A tryptophan flanked by two prolines marked the binding site on this SAM-dependent methyltransferase from Paenibacillus. Nonpolar side chains lay beside it, with arginines and aspartates elsewhere in the site. The binder was a helical minibinder of 69 residues. All structures and changes in binding described here were predicted, and none was measured.

Target sequence: MVDHLKHQGPYYCPYCNNTIVRFRPWPDIYDFPKCQYEMWNKQTAMCPVCSSFDRERLYKFYIERETDLLARPQKLLHIAPEKNLRNWLKGYPNISYICGDLMPQDSEMERVDLTAMPYADETFDAVICSHVLEHVTEDHKAMGEIYRVLKPNGWSILQVPIALNFEEILEDPAVTSPQARQEHFGQDDHVRIYNRKGFVGRLEAAGFHVVLFNLAEKYGVEEANLYGLSEKDTLYIGTKQTVPAP

Starting binder: MPDSLEELRDMSVEQLADIINIYKRNPGVLKKLFEVLSRDQLEKLYEVFKKKGSPRSEFIAKPIEEALK

In silico complex, binder last:
């Protein structure tokens, strides 16, 4: 086999390790122009070979470069797991990997209600919970549960769609029908739209110390663009700090 | 704007199932997706998700079945 995959295009998929001409765009099915989403890689959404999604590529980069998850015995909870991220993490024998969803996709997945998780306090070194909290009416309860099950010094990827142009979280308990939610929140099963300040504030109220990771800022925009990511792409990390001894 | 909807029509059943999995909690998005797919694609997708029988796959199979009516 010749090296025709090297330098053939401007992009690289870290899951299938292919150099590619382009990522596939988002399906332009719903348009919500009132929201300026922070992470919105419309033209570079999915790998054409393995279907890895932009956020999965960002999470893999973060895990590899910014954490010790792959190098030490770790217990990880992955909620509503992305396919490529799940398969990749399961390949590490040092990781005790548990995944769950309120509606499991297969027999290996546990049934997990984020507002009442069936795990003891301080069980996990890390939690990944991506694009779930915007569906959860009682998001404070879910955030509290994620915090509760994390070990001291544990961390979590806590990602949601973020509207950069909103001054506060858009939320209305009277909006309950799918049609009304489509009109108010842009999708018929979302119960809110987060802004950055509001999302970080709710995580802090649950006890997290929040770290914002921006790949382009730390590693350069050319590195981000290689994976089909953008300058604005920001990852939200919630950490459980130990209380200093008196 | 790039024509992302036309690109969907040329995808394999496996690639489409991967897209559906990304949108698995977004029934409105899935409904719109199923409106733009060919009948042949929908029939193949229906068999994939119906055969799996999991709670999530049954949830996905139902709107495919409605789109085939």
């Amino acid at each position: 086999m010749v090296d025709h995959l090297k330098h053939q295009g401007p992009y690289y998929c870290p899951y299938c390790n292919n150099t590619i001409v382009r990522f596939r765009p988002w399906p332009d099915i719903y348009d919500f122009p009132k929201c300026q989403y922070e992470m919105w890689n419309k033209q570079t959404a999915m790998c054409p070979v393995c279907s890895s999604f932009d956020r999965e590529r960002l999470y893999k980069f973060y895990i590899e470069r910014e954490t010790d998850l792959l190098a030490r015995p770790q217990k990880l909870l992955h909620i509503a797991p992305e396919k490529n991220l799940r398969n990749w993490l399961k390949g590490y024998p040092n990781i005790s990997y548990i995944c769950g969803d309120l509606m499991p996709q297969d027999s290996e997945m546990e049934r997990v209600d984020l507002t009442a998780m069936p795990y003891a306090d301080e069980t996990f070194d890390a939690v990944i919970c991506s694009h779930v909290l915007e569906h959860v009416t009682e998001d404070h309860k879910a955030m509290g549960e994620i915090y509760r099950v994390l070990k001291p010094n544990g961390w979590s990827i806590l990602q949601v769609p973020i509207a950069l142009n909103f001054e506060e979280i858009l939320e209305d308990p009277a909006v309950t029908s799918p049609q009304a939610r489509q009109e108010h929140f842009g999708q018929d099963d979302h119960v809110r739209i987060y802004n950055r300040k509001g999302f970080v504030g709710r995580l802090e109220a649950a006890g997290f110390h929040v770290v914002l990771f921006n790949l382009a800022e730390k590693y350069g925009v050319e590195e981000a663009n290689l994976y089909g990511l953008s300058e604005k792409d920001t990852l939200y990390i919630g950490t459980k700090q130990t209380v200093p001894a008196p | 704007m790039p024509d992302s909807l036309e690109e969907l029509r040329d995808m394999s059943v496996e690639q489409l199932a991967d897209i559906i999995n990304i949108y698995k909690r977004n029934p409105g998005v899935l409904k719109k997706l199923f409106e733009v797919l060919s009948r042949d694609q929908l029939e193949k997708l229906y068999e994939v998700f119906k055969k799996k029988g999991s709670p999530r796959s049954e949830f996905i199979a139902k709107p495919i079945e409605e789109a085939l009516k």

## Mutant 1: positions 22, 23, 33 and 56

The binder received leucine in place of Ile22, tryptophan in place of Tyr23, valine in place of Leu33 and methionine in place of Arg56. Versus the starting design, it was predicted to bind more weakly. The original residues had met target Phe53, Trp26, Ile29 and Asp101, respectively. Methionine could not replace arginine's salt bridge, but with no reliable model of the complex, the cause stayed uncertain.

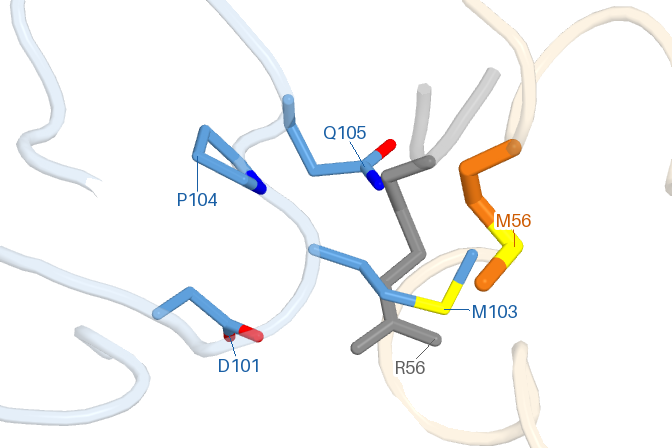
Methionine (orange) in place of binder Arg56 (gray), with target Asp101, Met103, Pro104 and Gln105 (blue). The close-ups each come from a single predicted structure, whose polar contacts are dashed; the text follows the consensus of the predictions, so the two can differ.

## Mutant 2: position 59

With valine in place of binder Phe59, the model left binding about the same, and the starting design stayed. The phenyl ring had rested against target Met103, whereas the shorter valine made no lasting contact. Binder Arg25 also lost its hydrogen bond to the backbone of target His131. Neither interaction appeared essential.

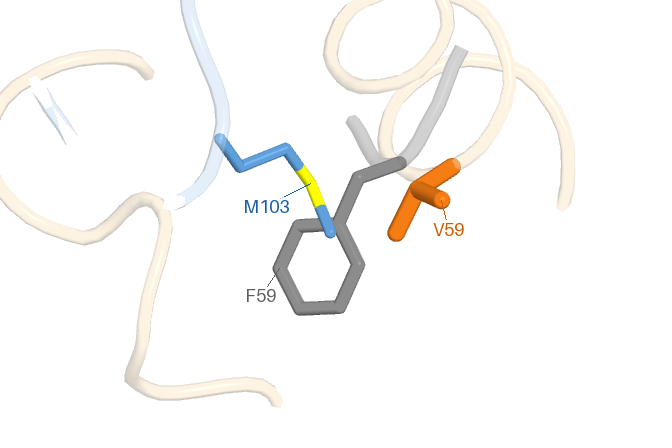
Valine in place of binder Phe59, with target Met103.

## Mutant 3: positions 4, 22, 32 and 55

Once the binder had threonine in place of Ser4, methionine in place of Ile22, and leucine in place of both Lys32 and Pro55, its predicted binding became far weaker. Ser4 had hydrogen-bonded to the backbone of target Asp28, and Ile22 had met target Phe53; the other two were peripheral. The mutant could not be placed reliably, so no contacts explained the decline.

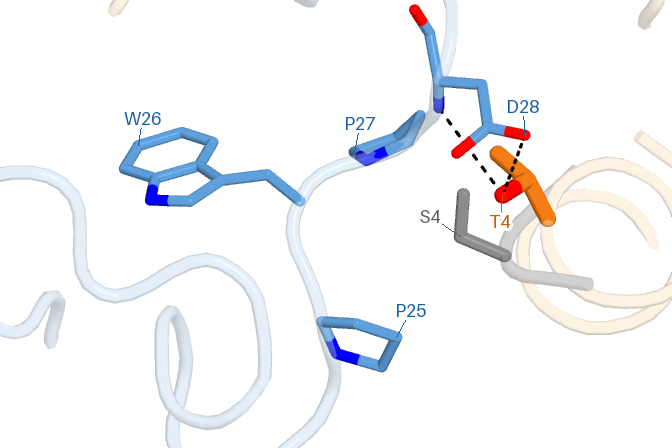
Threonine in place of binder Ser4, with target Pro25, Trp26, Pro27 and Asp28.

## Mutant 4: position 24

Tyrosine in place of binder Lys24 gave a probably stronger binder than the starting design, and it became the best design so far. The lysine, in the loop after helix 2, had hydrogen-bonded to target Gln105. Tyrosine instead bonded to target Asp101 and lay against Met103, a pairing that plausibly suited an aromatic ring tipped with a hydroxyl. Binder Arg56 gained hydrogen bonds to target Gln105 and the Met103 backbone, while binder Asn21 lost its bond to Gln105.

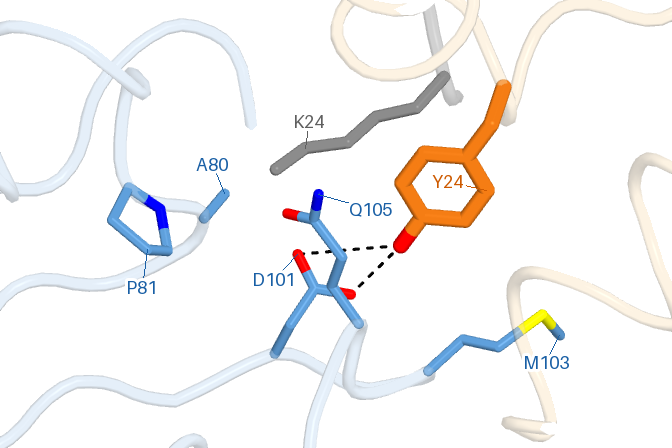
Tyrosine in place of binder Lys24, with target Asp101, Met103 and Gln105.

## Mutant 5: positions 26 and 52

With serine in place of Asn26 and glutamine in place of Lys52, the model indicated a stronger interface, and both binder substitutions were carried forward. The loop asparagine had hydrogen-bonded to target Gln187; the smaller serine bonded to Asp188 and nestled against Asp189. Position 52 only grazed target Gln105 before and after, making serine the likelier contributor, though it was not tested alone.

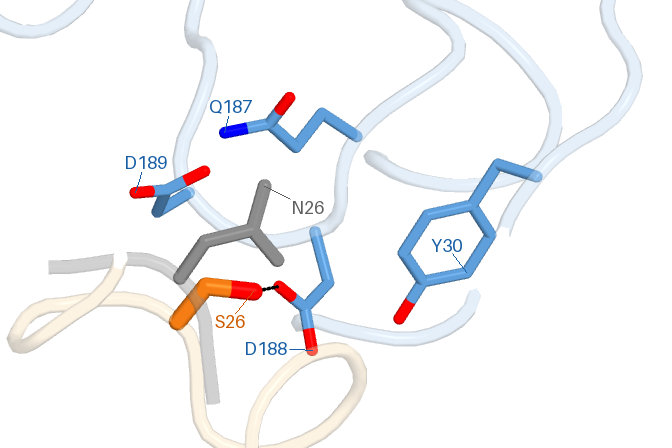
Serine in place of binder Asn26, with target Tyr30, Gln187, Asp188 and Asp189.

## Mutant 6: positions 18, 19, 24 and 54

Once the binder carried lysine in place of Asp18, leucine in place of both Ile19 and Tyr24, and alanine in place of Ser54, it was expected to bind far more weakly. No dependable complex emerged. Asp18 had formed a salt bridge with target Lys83, which lysine might repel, and Ile19 had touched target Met46. The hydroxyls that had bonded to target Asp101 and the Gln105 backbone were also gone, leaving several possible causes.

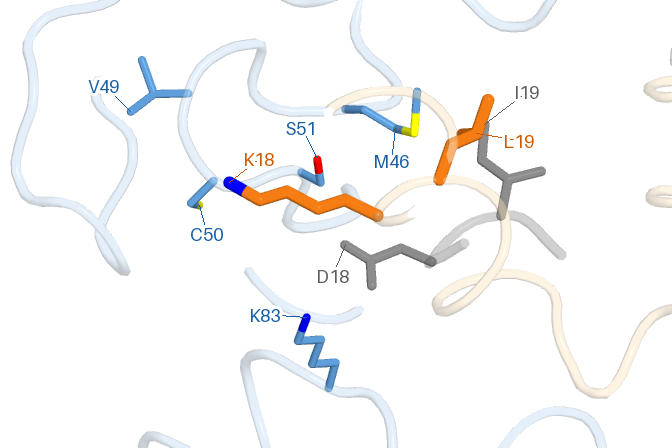
Lysine in place of binder Asp18 and leucine in place of Ile19, with target Met46, Ser51 and Lys83.

## Mutant 7: positions 3 and 8

Glutamate in place of Asp3 and valine in place of Leu8, both in binder helix 1, gave probably as good a binder as the best design so far, which was retained. Neither acid at position 3 engaged the target consistently. Valine kept leucine's contact with target Pro27, suggesting that a smaller nonpolar side chain sufficed.

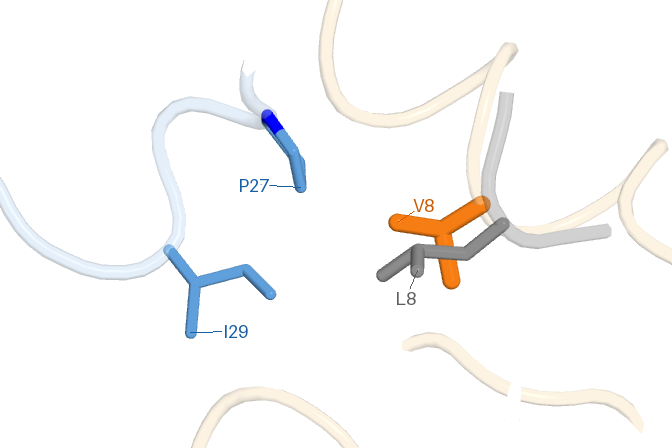
Valine in place of binder Leu8, with target Pro27 and Ile29.

## Mutant 8: positions 8, 10, 56 and 59

This mutant had phenylalanine in place of Leu8, glutamine in place of Asp10, isoleucine in place of Arg56 and tyrosine in place of Phe59. The model showed a much weaker interface. Binder positions 10 and 56 lost their salt bridges to target Arg24 and Asp101, respectively. Phe8 additionally reached target Ile29, and Tyr59 still met Met103, so the lost charge pairs were the more plausible cause.

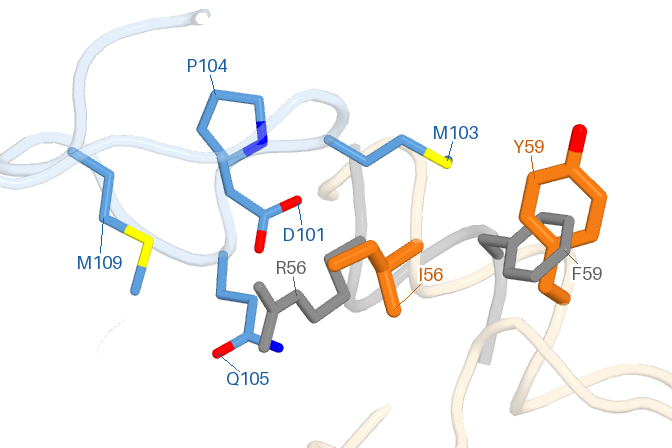
Isoleucine in place of binder Arg56 and tyrosine in place of Phe59, with target Asp101, Met103 and Gln105.

## Mutant 9: position 26

Once tryptophan stood in place of binder Ser26, predicted binding became weaker. The indole leaned on target Tyr30 and Gln187 and hydrogen-bonded to Gln182, but serine's bond to Asp188 and contact with Asp189 disappeared. A close polar fit against these aspartates seemed to be worth more than added bulk.

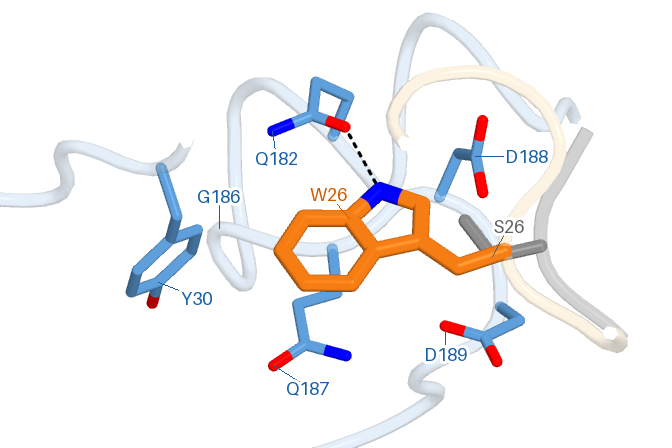
Tryptophan in place of binder Ser26, with target Tyr30, Gln182, Gln187, Asp188 and Asp189.

## Mutant 10: positions 7, 8, 15 and 27

The binder took aspartate in place of Glu7, asparagine in place of Leu8, leucine in place of Gln15 and glutamine in place of Pro27. Versus the best design so far, it was probably a far weaker binder. The shorter Asp7 kept its charge but lost the salt bridges to target Arg22 and Arg24. Polar Asn8 left target Pro27, and Leu15 traded a hydrogen bond to the backbone of target Pro48 for nonpolar contacts; position 27 remained marginal. The whole binder also shifted, pulling its Tyr24 off target Asp101 and Met103, so the damage could not be localized.

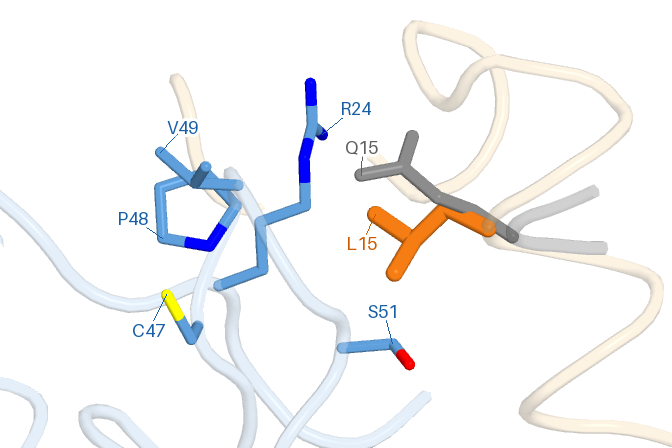
Leucine in place of binder Gln15, with target Arg24, Pro48 and Ser51.

## Mutant 11: positions 7 and 26

With isoleucine in place of binder Glu7 and arginine in place of Ser26, the modelled interface weakened sharply. Isoleucine still touched target Pro25 but could not pair with Arg22 and Arg24. The new arginine formed a salt bridge with target Asp189 and a hydrogen bond to His190, yet gave up the bond to Asp188. Either loss might have outweighed those gains.

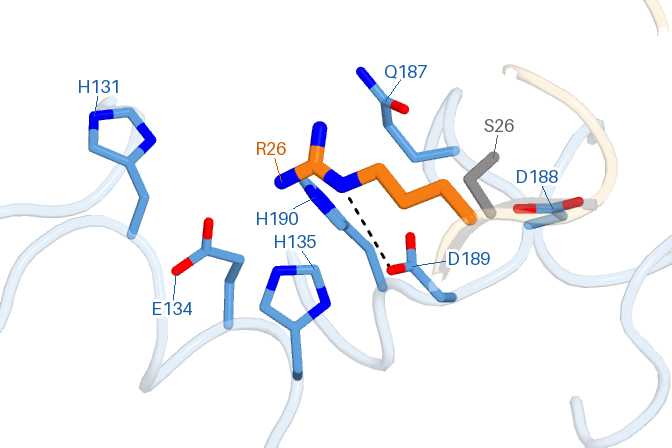
Arginine in place of binder Ser26, with target Asp188, Asp189 and His190.

## Mutant 12: positions 2, 5, 29 and 35

Once the binder had serine in place of Pro2, methionine in place of Leu5, and alanine in place of both Val29 and Glu35, it was predicted to bind more tightly, and all four were carried forward. Leu5 had only skimmed the target, whereas flexible methionine settled against target Pro27, Asp28 and Ile29. Ala29 preserved valine's contact and backbone hydrogen bond with target Tyr30, while positions 2 and 35 made little or no contact. Binder Ser4 and Ser26 gained hydrogen bonds to the target's Trp26 backbone and Tyr30, respectively. A closer fit along this loop might explain the gain, though no substitution was isolated.

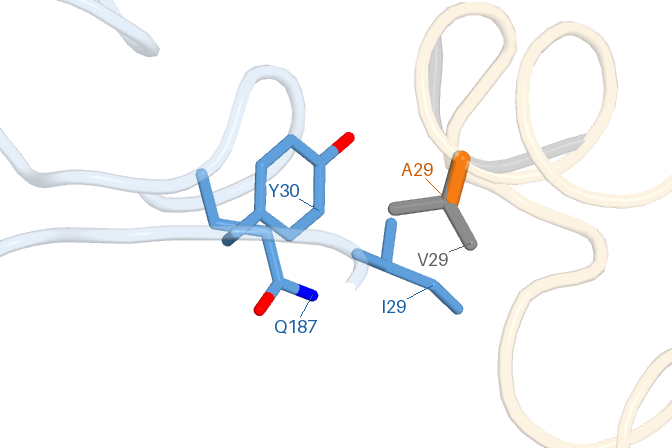
Alanine in place of binder Val29, with target Ile29, Tyr30 and Gln187.

## Mutant 13: positions 22 and 52

Leucine in place of binder Ile22 and phenylalanine in place of Gln52 probably bound as well as the best design so far, and were not adopted. Leucine, similar in size and equally nonpolar, covered target Trp26 and Phe53 as isoleucine had. Position 52 went from brushing target Gln105 to no stable contact. This suggested that Leu22 alone had not caused the decline in mutant 1.

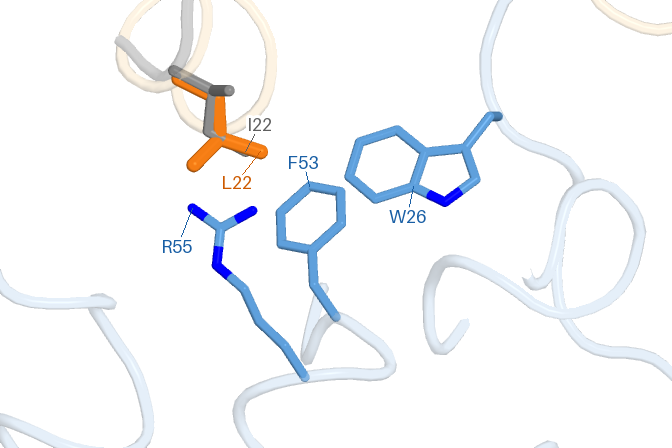
Leucine in place of binder Ile22, with target Trp26 and Phe53.

## Mutant 14: positions 23 and 27

With phenylalanine in place of binder Tyr23 and lysine in place of Pro27, the model left binding essentially unchanged, and neither was kept. Lacking the hydroxyl, Phe23 lost the hydrogen bond and contact with target Trp26 but lay against Ile29 and Tyr30. Binder Ser26 and Ala29 lost their hold on that tyrosine, so the ring may have compensated. Lys27, like proline, scarcely reached target Asp188.

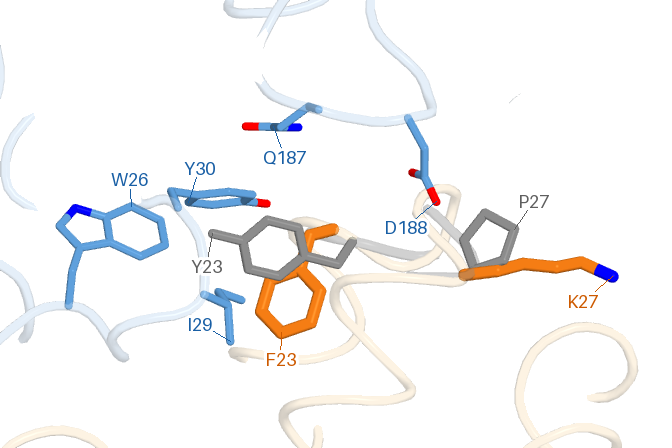
Phenylalanine in place of binder Tyr23 and lysine in place of Pro27, with target Trp26, Ile29, Tyr30 and Asp188.

## Mutant 15: positions 14 and 27

Once leucine stood in place of both Glu14 and Pro27, the binder was predicted to be neither tighter nor weaker, and the best design so far stood. Position 14 stayed clear of the target and position 27 still only grazed target Asp188, which probably explained the tolerance.

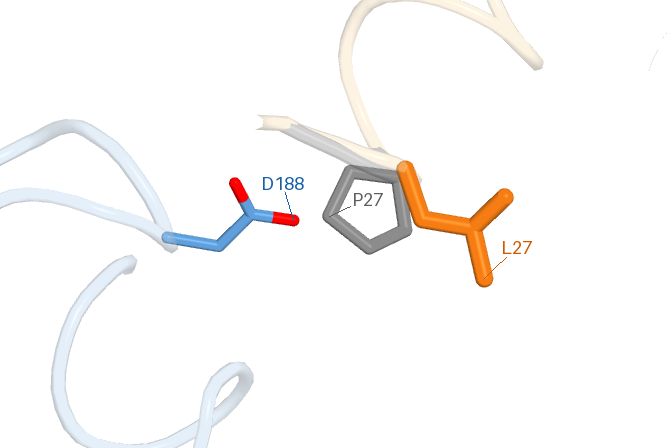
Leucine in place of binder Pro27, with target Asp188.

## Mutant 16: positions 8, 19, 26 and 29

The binder received isoleucine in place of Leu8, leucine in place of Ile19, histidine in place of Ser26 and asparagine in place of Ala29. Versus the best design so far, its expected binding was far weaker. Ile8 still met target Pro27, but Leu19 left target Pro27 and Met46 for Phe53. His26 exchanged hydrogen bonds to target Tyr30 and Asp188 for bonds to Gln187 and Asp189, and Asn29 added one to Gln187. The new bonds apparently did not offset the disturbed fit, though no single cause was established.

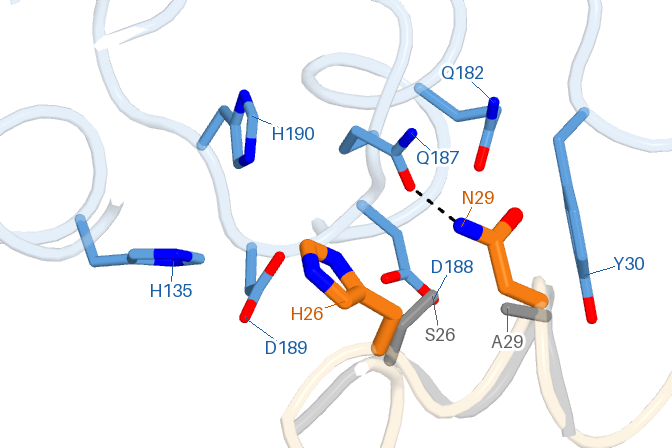
Histidine in place of binder Ser26 and asparagine in place of Ala29, with target Tyr30, Gln187, Asp188 and Asp189.

## The best design and what the target favored

Mutant 12, which included the substitutions from mutants 4 and 5, was the best overall. It had a confidently modelled interface and was predicted to bind far better than the starting design.

Final binder: MSDSMEELRDMSVEQLADIINIYYRSPGALKKLFAVLSRDQLEKLYEVFKKQGSPRSEFIAKPIEEALK

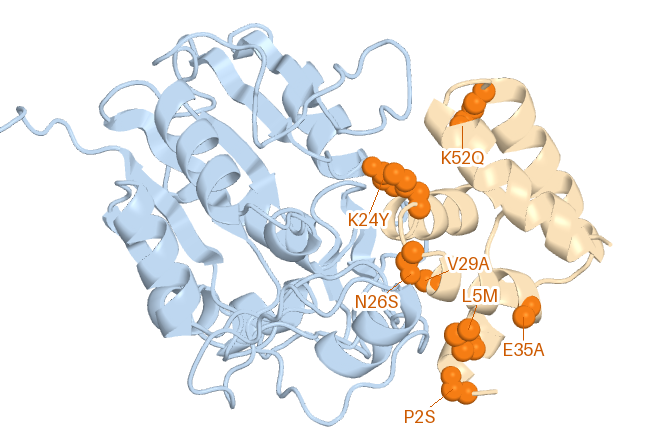
The whole final complex, with the target pale blue, the binder pale orange and side chains that differ from the start as orange spheres.

The predictions favored nonpolar cover for the target's Trp26, Pro27, Ile29, Met46 and Phe53, supplied by binder Met5, Leu8, Ile19, Ile22, Tyr23 and Leu33. Valine at 8, leucine at 22 and phenylalanine at 23 were tolerated, as was varied chemistry at binder positions 3, 14, 27, 52 and 59.

The best-supported preferences lay in the binder loop after helix 2: tyrosine at 24, spanning target Asp101 and Met103, and a small hydrogen-bonding serine at 26, facing target Asp188. Every mutant that put a larger residue in place of that serine had weaker predicted binding.

The predictions also favored keeping complementary charges: binder Glu7 against target Arg22 and Arg24, binder Asp18 against target Lys83, and binder Arg56 against target Asp101. These were changed only alongside other positions, so their individual worth remained uncertain. The changes to avoid, on this evidence, were shortening, neutralizing or reversing those charged side chains, and adding bulk at position 26.